The target is a NUDIX domain-containing protein from Alphaproteobacteria.

Target sequence: MTLGARGVVYDRARNAVLLIRHTYVPGWQIPGGGVEPGETMLEALTRELREEGNIEISAPPKLMSVHFNRHASRRDHVGVYLVTDFHQTAPIVPNREIAEAEFFEIGKFPKDTTSGTRRRINEAIFGAPQSPFW

Starting minibinder: QNVRKYQATYPATEQEDGTYKADEEGIREFFESLGLEEDFIEEVLEDVRKIKDDESSTLFFQDGNYLVGVALDAKNGKLFVAVEIKEQ

Folding the sequences together gives this model.
């Protein structure tokens, strides 16, 4: 059983969402990663947002949904948080894992933003009916 | 800032070419009732006409204070349409 935590980091003033592009897979995605032994989901999210986006969470985010990620494995589940109270401490410098991290305005997401990412954003921000699947 | 949120759901039927046809006139009336401009409505509907159960199944638009989200629920044959209006 594996568990992941990802965040829709939404800057309401700009109507913009933080997306990342990894060096090793195509497409833009919302940030996050696996929950490590001894971590809560929120601790994993907090660590991943610092690492991938230089994001410091300023107030507790809302867990919006959990999805079965059957494309990854028969046992992978991903929790999605809506993060609206935060600040970015610095721009991301590309490294071996992260090629880019940037806020994109609603309606201006890169064309290669993954469909799972688009679905999660629509659910979290616009209230689209939630899928049990990624 | 005040945000007003509106949503509607429409039946959507798969066509032979894989696109999903929804109630375009109903969607237009919904957008018109909320004050969206005609050329923005047509921009949204142009993409809705091409919507398939693939990467195009989730669409986002912004024009001024209007944000629009569209999601195809192919499994249940429905199209979700949402408008957020940001007051300044």
């Amino acid at each position: 059983m594996t568990l992941g935590a990802r965040g829709v980091v939404y800057d309401r003033a700009r109507n913009a969402v933080l997306l990342i592009r990894h060096t090793y897979v195509p497409g833009w995605q919302i940030p996050g990663g696996g929950v490590e032994p001894g971590e809560t989901m929120l601790e994993a999210l907090t660590r991943e947002l610092r690492e991938e986006g230089n994001i410091e969470i300023s107030a507790p985010p809302k867990l919006m949904s959990v999805h079965f990620n059957r494309h990854a494995s028969r046992r992978d589940h991903v929790g999605v948080y809506l993060v609206t109270d935060f600040h970015q401490t610095a721009p991301i410098v590309p490294n071996r894992e992260i090629a880019e991290a940037e806020f994109f305005e609603i309606g201006k997401f890169p064309k290669d933003t993954t469909s799972g990412t688009r679905r999660r954003i629509n659910e979290a921000i616009f209230g689209a009916p939630q899928s049990p699947f990624w | 800032q005040n945000v007003r949120k509106y949503q509607a759901t429409y039946p959507a039927t798969e066509q032979e070419d894989g696109t999903y046809k929804a109630d375009e006139e109903g969607i237009r009336e919904f957008f018109e009732s909320l004050g969206l401009e005609e050329d923005f409505i047509e921009e949204v509907l142009e993409d809705v006409r091409k919507i398939k159960d693939d990467e195009s199944s989730t669409l986002f638009f912004q024009d001024g204070n209007y944000l629009v989200g569209v999601a195809l629920d192919a499994k249940n044959g429905k199209l979700f349409v949402a408008v957020e209006i940001k007051e300044q």

The structures and binding effects described here, however plausible, are computed predictions rather than measurements.

Is a binder with tryptophan in place of Val68 and isoleucine in place of Gly69 predicted to bind less well than the starting design? Yes, far less well. Both original residues, on strand 5, only graze the target's Phe126, and the mutant cannot be placed reliably on the target. The added bulk may crowd the interface. The starting design remains the incumbent, the best so far.

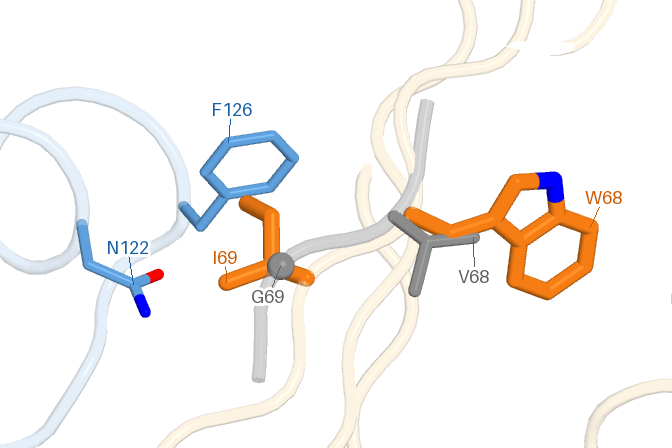
Trp68 and Ile69 overlaid on the earlier pose, with old side chains gray, new ones orange, and the target's Asn122 and Phe126 blue. Throughout, dashed lines are the polar contacts of just the one model drawn; a bond that most other predictions lack is treated as absent in the text.

Good or bad for binding: aspartate in place of Glu55, asparagine in place of Gln62 and glycine in place of Ala82? Good, by prediction, and this mutant becomes the incumbent. On strand 4, the shorter Asn62 keeps a hydrogen bond to the backbone of target Ile106 but drops one to target Asn15. Gly82, on strand 6, gives up packing against target Phe126, while loop residue 55 stays peripheral. Elsewhere, binder Lys5 gains a hydrogen bond to the target's Ile125 backbone, and binder Glu84 gains one to target Tyr10. These may outweigh the losses, though no single swap can be credited.

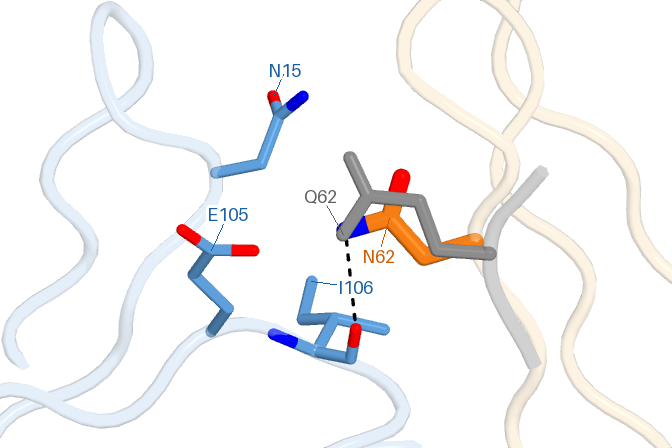
Asparagine in place of Gln62, beside target Asn15, Glu105 and Ile106.

What do valine in place of Leu67 and glutamate in place of Lys86 do to binding strength? Predicted strength falls sharply, and no dependable complex emerges. Leu67, on strand 5, rests against target Asn15 and Phe126. Lys86, on strand 6, hydrogen-bonds to the target's Asn15 and Arg12 backbone. Glutamate cannot donate hydrogen bonds as lysine does, which may explain part of the loss.

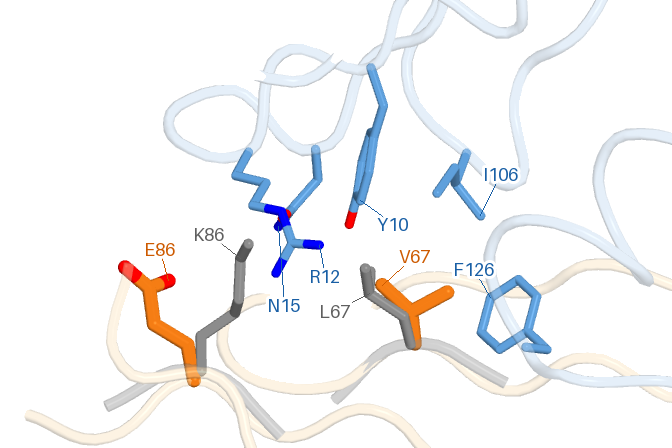
Val67 and Glu86 overlaid on the earlier pose, near target Arg12, Asn15 and Phe126.

In which direction do alanine in place of Gly69 and leucine in place of Ala71 push binding? Downward, in the model. Of these strand 5 residues, Ala69 turns a glancing contact with target Phe126 into packing, while Leu71 still only skims the target. Binder Glu84 loses its packing on target Tyr10, and binder Lys86 its bond to target Asn15, so the extra bulk may disturb the neighboring strand's fit.

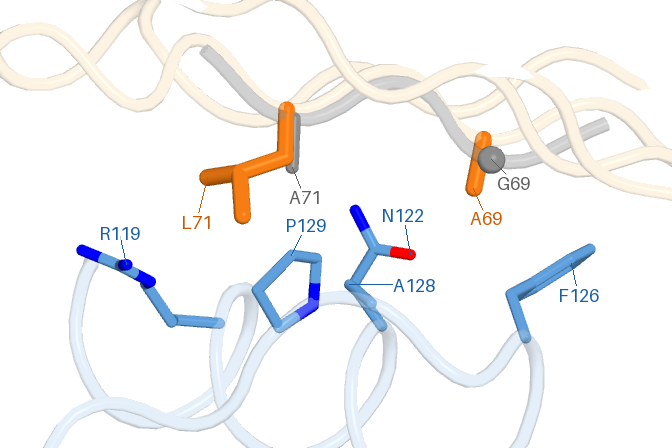
Ala69 and Leu71 with target Arg119, Asn122 and Phe126.

Does the mutant with arginine in place of Phe80 and valine in place of Glu84 bind less well than the incumbent? No, it is predicted to bind about as well, and the incumbent stays. Both swaps lie on strand 6. Phe80 covers target Phe126, Gly127, Ala128 and Pro129, whereas arginine packs only against the proline. Val84 trades target Tyr10 for Phe126. That nonpolar contact, with new hydrogen bonds from binder Gln7 and Asp55, may offset the missing ring.

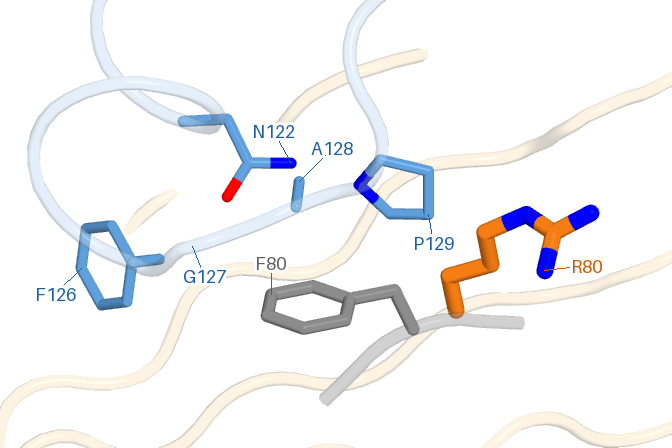
Arginine in place of Phe80, beside target Phe126 through Pro129.

Are tryptophan in place of Phe61 and leucine in place of Asn62 good or bad for binding? Very bad, the prediction says, with no credible docking. On strand 4, Phe61 only brushes target Ile106 and Gly107, but Asn62 hydrogen-bonds to that isoleucine's backbone. Leucine's side chain cannot do so, and tryptophan may also be too large.

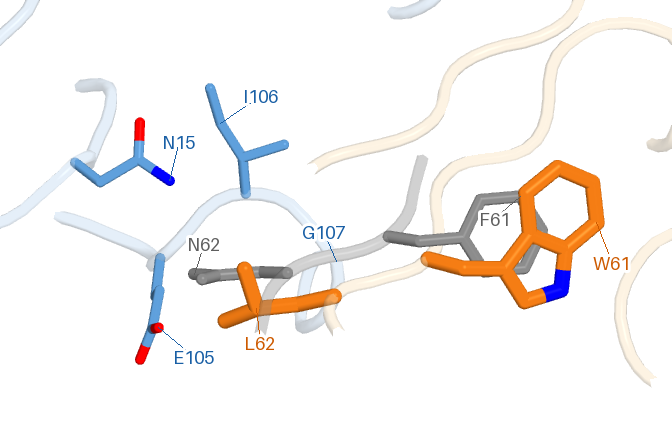
Trp61 and Leu62 near target Asn15, Ile106 and Gly107.

How is binding strength affected by valine in place of Gln1, leucine in place of Phe80 and histidine in place of Lys86? Computed strength drops steeply, leaving the binder's placement uncertain. Gln1, at the chain's tip, hardly meets target Arg12, so the strand 6 swaps are likelier causes. Leucine offers target Phe126 through Pro129 less surface, and histidine may fall short of lysine's hydrogen-bond partners.

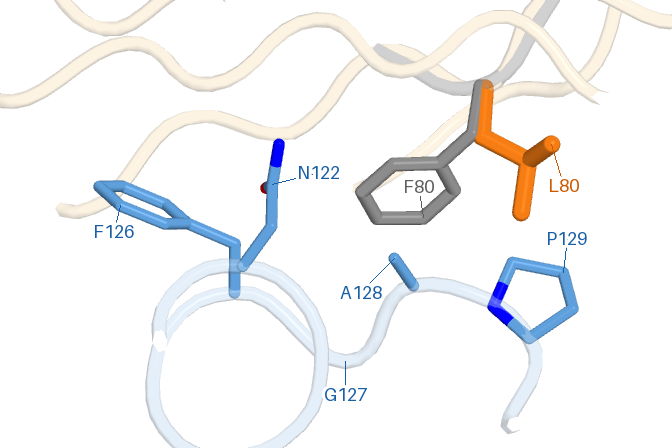
Leucine in place of Phe80, overlaid on the earlier pose beside target Phe126 through Pro129.

Which way does binding move with asparagine in place of Gln7 and alanine in place of Leu67? Upward, by prediction, and both swaps are carried forward. Residue 7, on strand 1, stays in light contact with target Phe126 and Gly127. Ala67 packs against target Ile106 and Phe126, where leucine met Asn15 and Phe126. Binder Val3 now packs against target Arg12, and binder Thr58 hydrogen-bonds to target Arg118. The smaller side chains may together let the sheet settle closer.

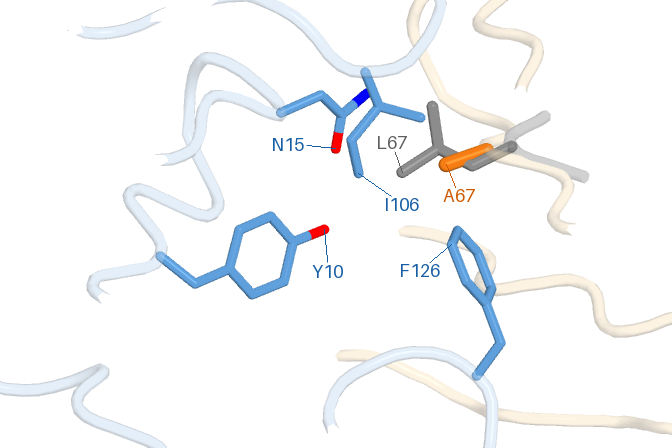
Alanine in place of Leu67, among target Tyr10, Asn15, Ile106 and Phe126.

With glutamine in place of Asn7, leucine in place of Lys21 and lysine in place of Phe80, does the mutant bind less well than the incumbent? Yes, far less well in the model, which finds no convincing complex. Gln7 was tolerated earlier, and Lys21, on strand 3, has no lasting target contact. Suspicion therefore falls on exchanging the ring that covers target Phe126 through Pro129 for a flexible, charged chain.

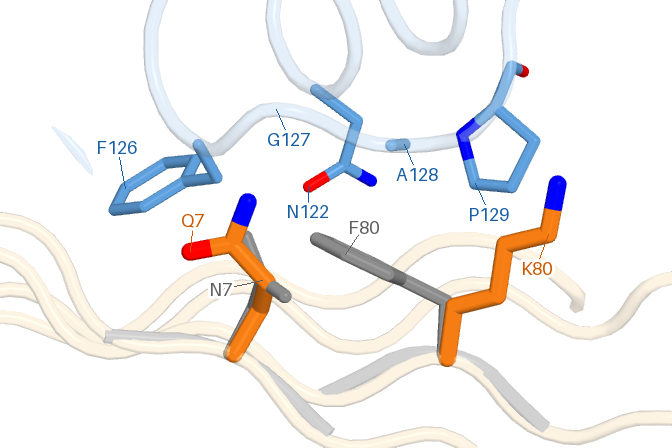
Gln7 and Lys80 overlaid on the earlier pose, near target Phe126 through Pro129.

Good or bad for binding: leucine in place of Lys5 and leucine in place of Phe31? Good, as computed, making this the new incumbent. Lys5, on strand 1, bonds to the target's Ile125 backbone but sits near the like charge of target Arg12. Leu5 instead packs against target Phe126, and binder Glu84 gains a salt bridge to that arginine. Trading repulsion for nonpolar packing plausibly helps. Residue 31, in helix 1, has no steady target contact in either form, though an indirect contribution is possible.

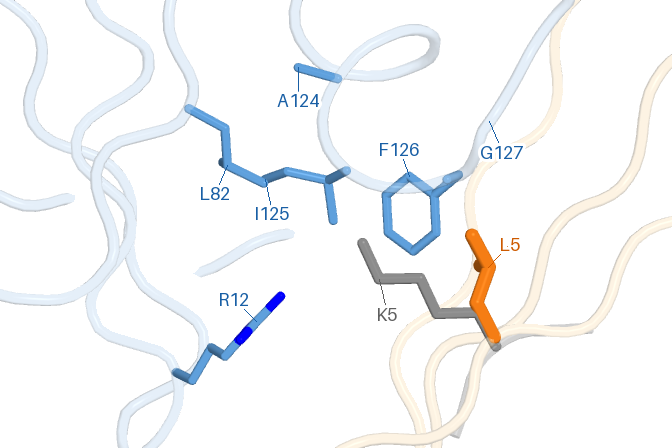
Leucine in place of Lys5, with target Arg12, Ile125 and Phe126.

What is the impact on binding strength of tryptophan in place of Ser57, isoleucine in place of Phe80 and isoleucine in place of Gly82? A large decrease is predicted, with no trustworthy bound arrangement. The swaps remove the loop serine that hydrogen-bonds to target Arg119, take away the ring at 80, and put a branched side chain where glycine just reaches target Phe126. Any of these could hurt.

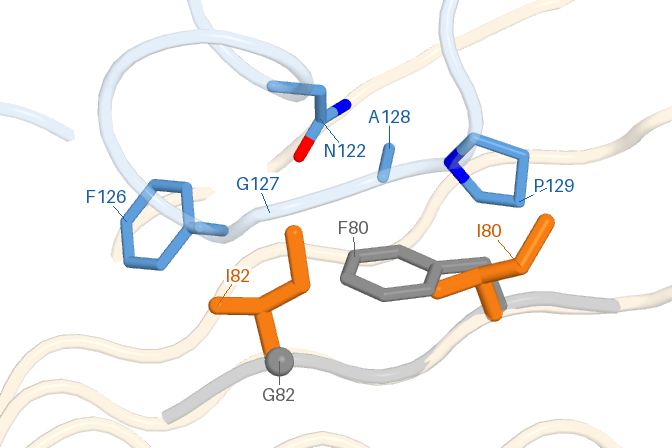
Ile80 and Ile82 overlaid on the earlier pose, near target Asn122 and Phe126 through Pro129.

In which direction do glutamate in place of Thr58, lysine in place of Phe80 and serine in place of Gly82 push binding? Steeply downward, by prediction, and the mutant docks unreliably. Thr58, on strand 4, hydrogen-bonds to target Arg118 and packs against it and Arg119. Glutamate might seem suited to those arginines, but it may sacrifice threonine's compact fit. The two swaps near target Phe126 obscure its own effect.

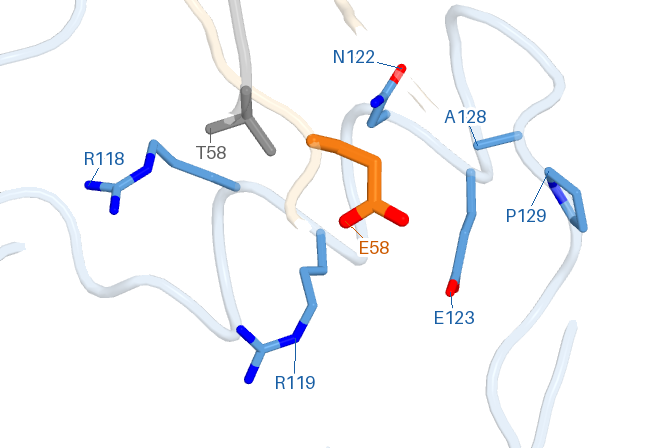
Glutamate in place of Thr58, near target Arg118, Arg119 and Asn122.

Does binding fall below the incumbent's with serine in place of Gln1, threonine in place of Val3 and arginine in place of Lys86? Yes, predicted binding falls far below. Gln1 and strand 1's Val3 both pack against target Arg12 in the incumbent, and neither replacement does. Arg86 keeps the charge but bonds to the target's Ala13 backbone instead of Arg12 and Asn15. Even these mild swaps seem to loosen this edge of the interface.

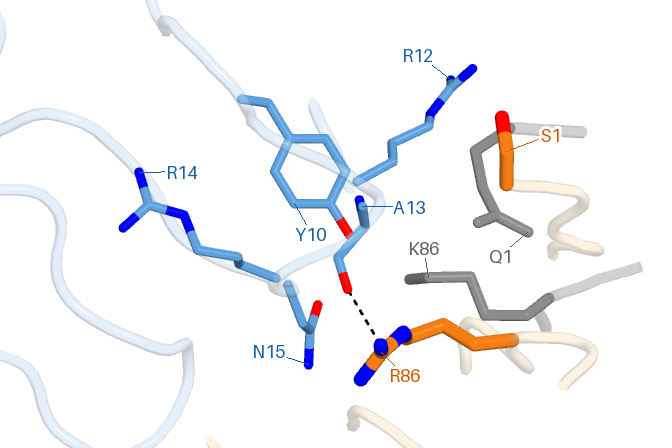
Ser1 and Arg86 with target Arg12, Ala13 and Asn15.

Are valine in place of Leu59 and threonine in place of Ala71 good or bad for binding? Bad, according to the model. Residue 59, on strand 4, loses its faint contact with target Arg118 and Asn122, and residue 71 remains marginal. The cost may be indirect, since hydrogen bonds vanish between binder Thr58 and target Arg118, and between the binder's Val70 backbone and target Asn122.

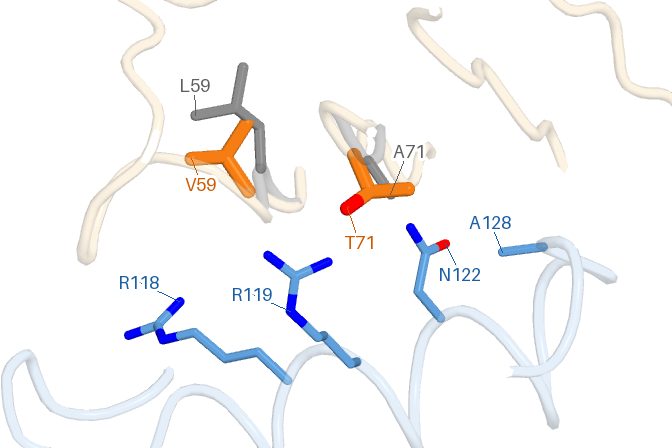
Val59 and Thr71 with target Arg118, Arg119, Asn122 and Ala128.

What happens to binding strength with glycine in place of Phe80 and aspartate in place of Lys86? It is expected to decrease greatly, and no well-defined complex is found. Glycine has no side chain to cover target Phe126 through Pro129, and the short, acidic aspartate is ill suited to replace lysine's bonds to target Arg12 and Asn15. Strand 6 probably loses its hold at both ends.

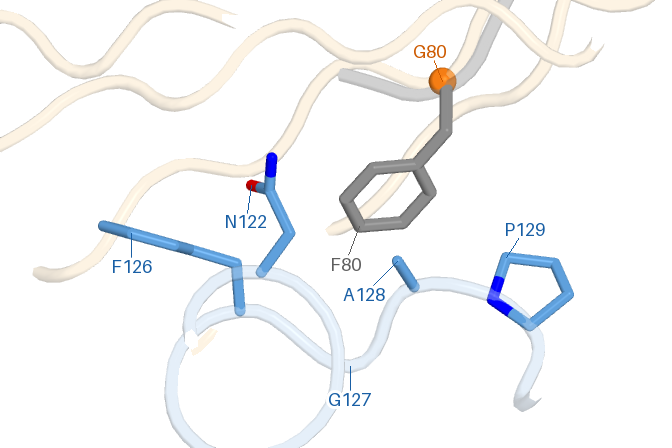
Glycine in place of Phe80, overlaid on the earlier pose beside target Phe126 through Pro129.

Where do asparagine in place of Thr58 and methionine in place of Gly82 send binding? Far downward, as computed, with no reliable fit to inspect. Asparagine is polar but may not reproduce threonine's contacts with target Arg118 and Arg119, while methionine may need more room than exists beside target Phe126.

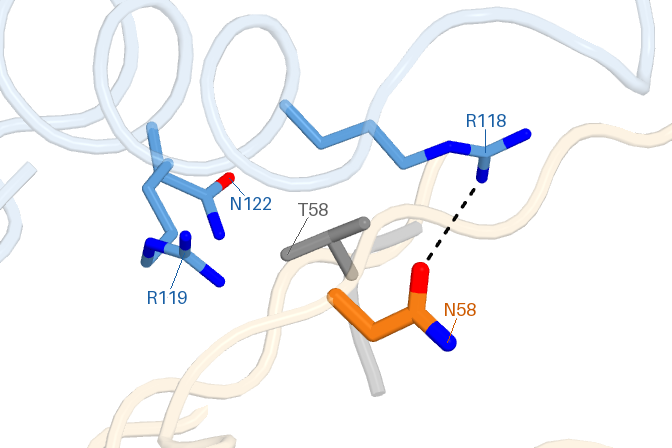
Asparagine in place of Thr58, with target Arg118, Arg119 and Asn122.

Does a mutant with serine in place of Asn62 and threonine in place of Gly69 bind less well than the incumbent? Yes, much less well by prediction, and its position on the target is unresolved. In this incumbent, Asn62 hydrogen-bonds to both the target's Asn15 and its Ile106 backbone. Serine may be too short to bridge them, and threonine may crowd target Asn122 and Phe126.

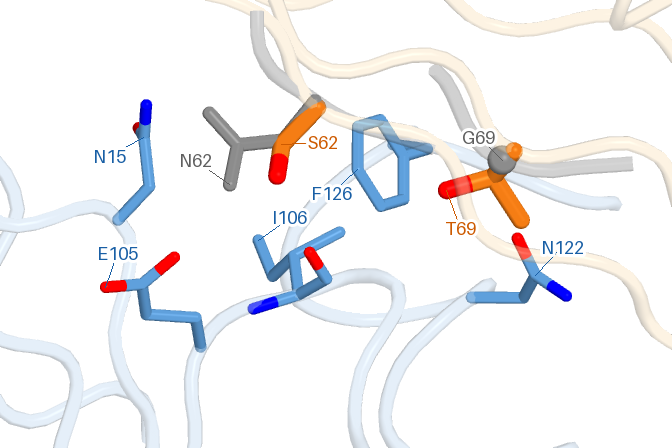
Ser62 and Thr69 overlaid on the earlier pose, near target Asn15, Ile106, Asn122 and Phe126.

Good or bad for binding: lysine in place of Leu5, phenylalanine in place of Leu31 and histidine in place of Phe80? Bad, in the prediction. Lys5 regains its bond to target Ile125 but abandons packing on Phe126 and again approaches the positive Arg12. His80 retains packing only against target Pro129. Because the first two swaps undo an earlier gain, histidine's share of the loss is unclear.

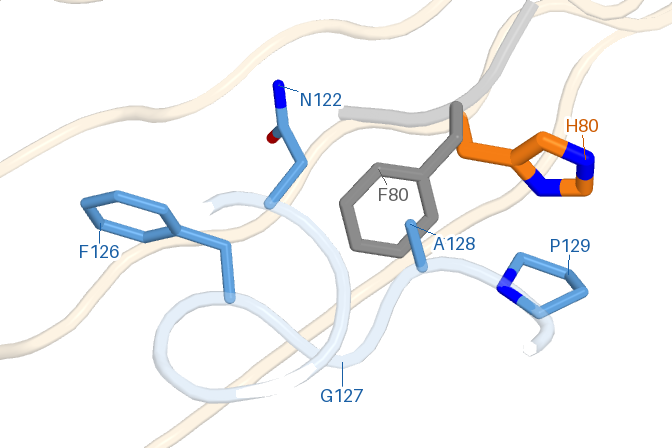
Histidine in place of Phe80, beside target Phe126 through Pro129.

The best design overall is the incumbent carrying Leu5, Asn7, Leu31, Asp55, Asn62, Ala67 and Gly82. It is predicted to bind far better than the start, with a confidently modelled interface.

Its sequence: QNVRLYNATYPATEQEDGTYKADEEGIREFLESLGLEEDFIEEVLEDVRKIKDDDSSTLFFNDGNYAVGVALDAKNGKLFVGVEIKEQ

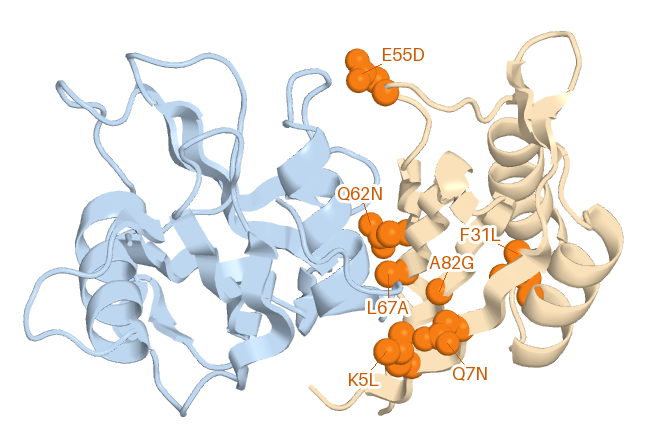
The final complex, with the target pale blue, the binder pale orange, and side chains that differ from the start as orange spheres.

The predictions favor a binder sheet that surrounds the target's Phe126 with nonpolar side chains: Leu5, a small Ala67, and the rings of Phe60 and Phe80. Phe60, never swapped, also lies against target Ile106, Phe109 and Ile121. Replacing Phe80 comes without a net cost only when arginine there is paired with Val84. Around this core, the favored polar partners are Thr58 for target Arg118, Asn62 for target Asn15 and the Ile106 backbone, Glu84 for target Tyr10 and Arg12, and Lys86 for target Asn15 and the Arg12 backbone. Binder Gln1 and Val3 add packing against that same arginine.

The predictions argue against bulk at binder positions 69, 71 and 82, a positive charge at position 5, and replacing Lys86, even with arginine. Since every mutant combines swaps, these preferences are inferences, but together they favor small residues where the sheet approaches the target, aromatic rings over its nonpolar patch, and hydrogen-bonding side chains of matching length at the rim.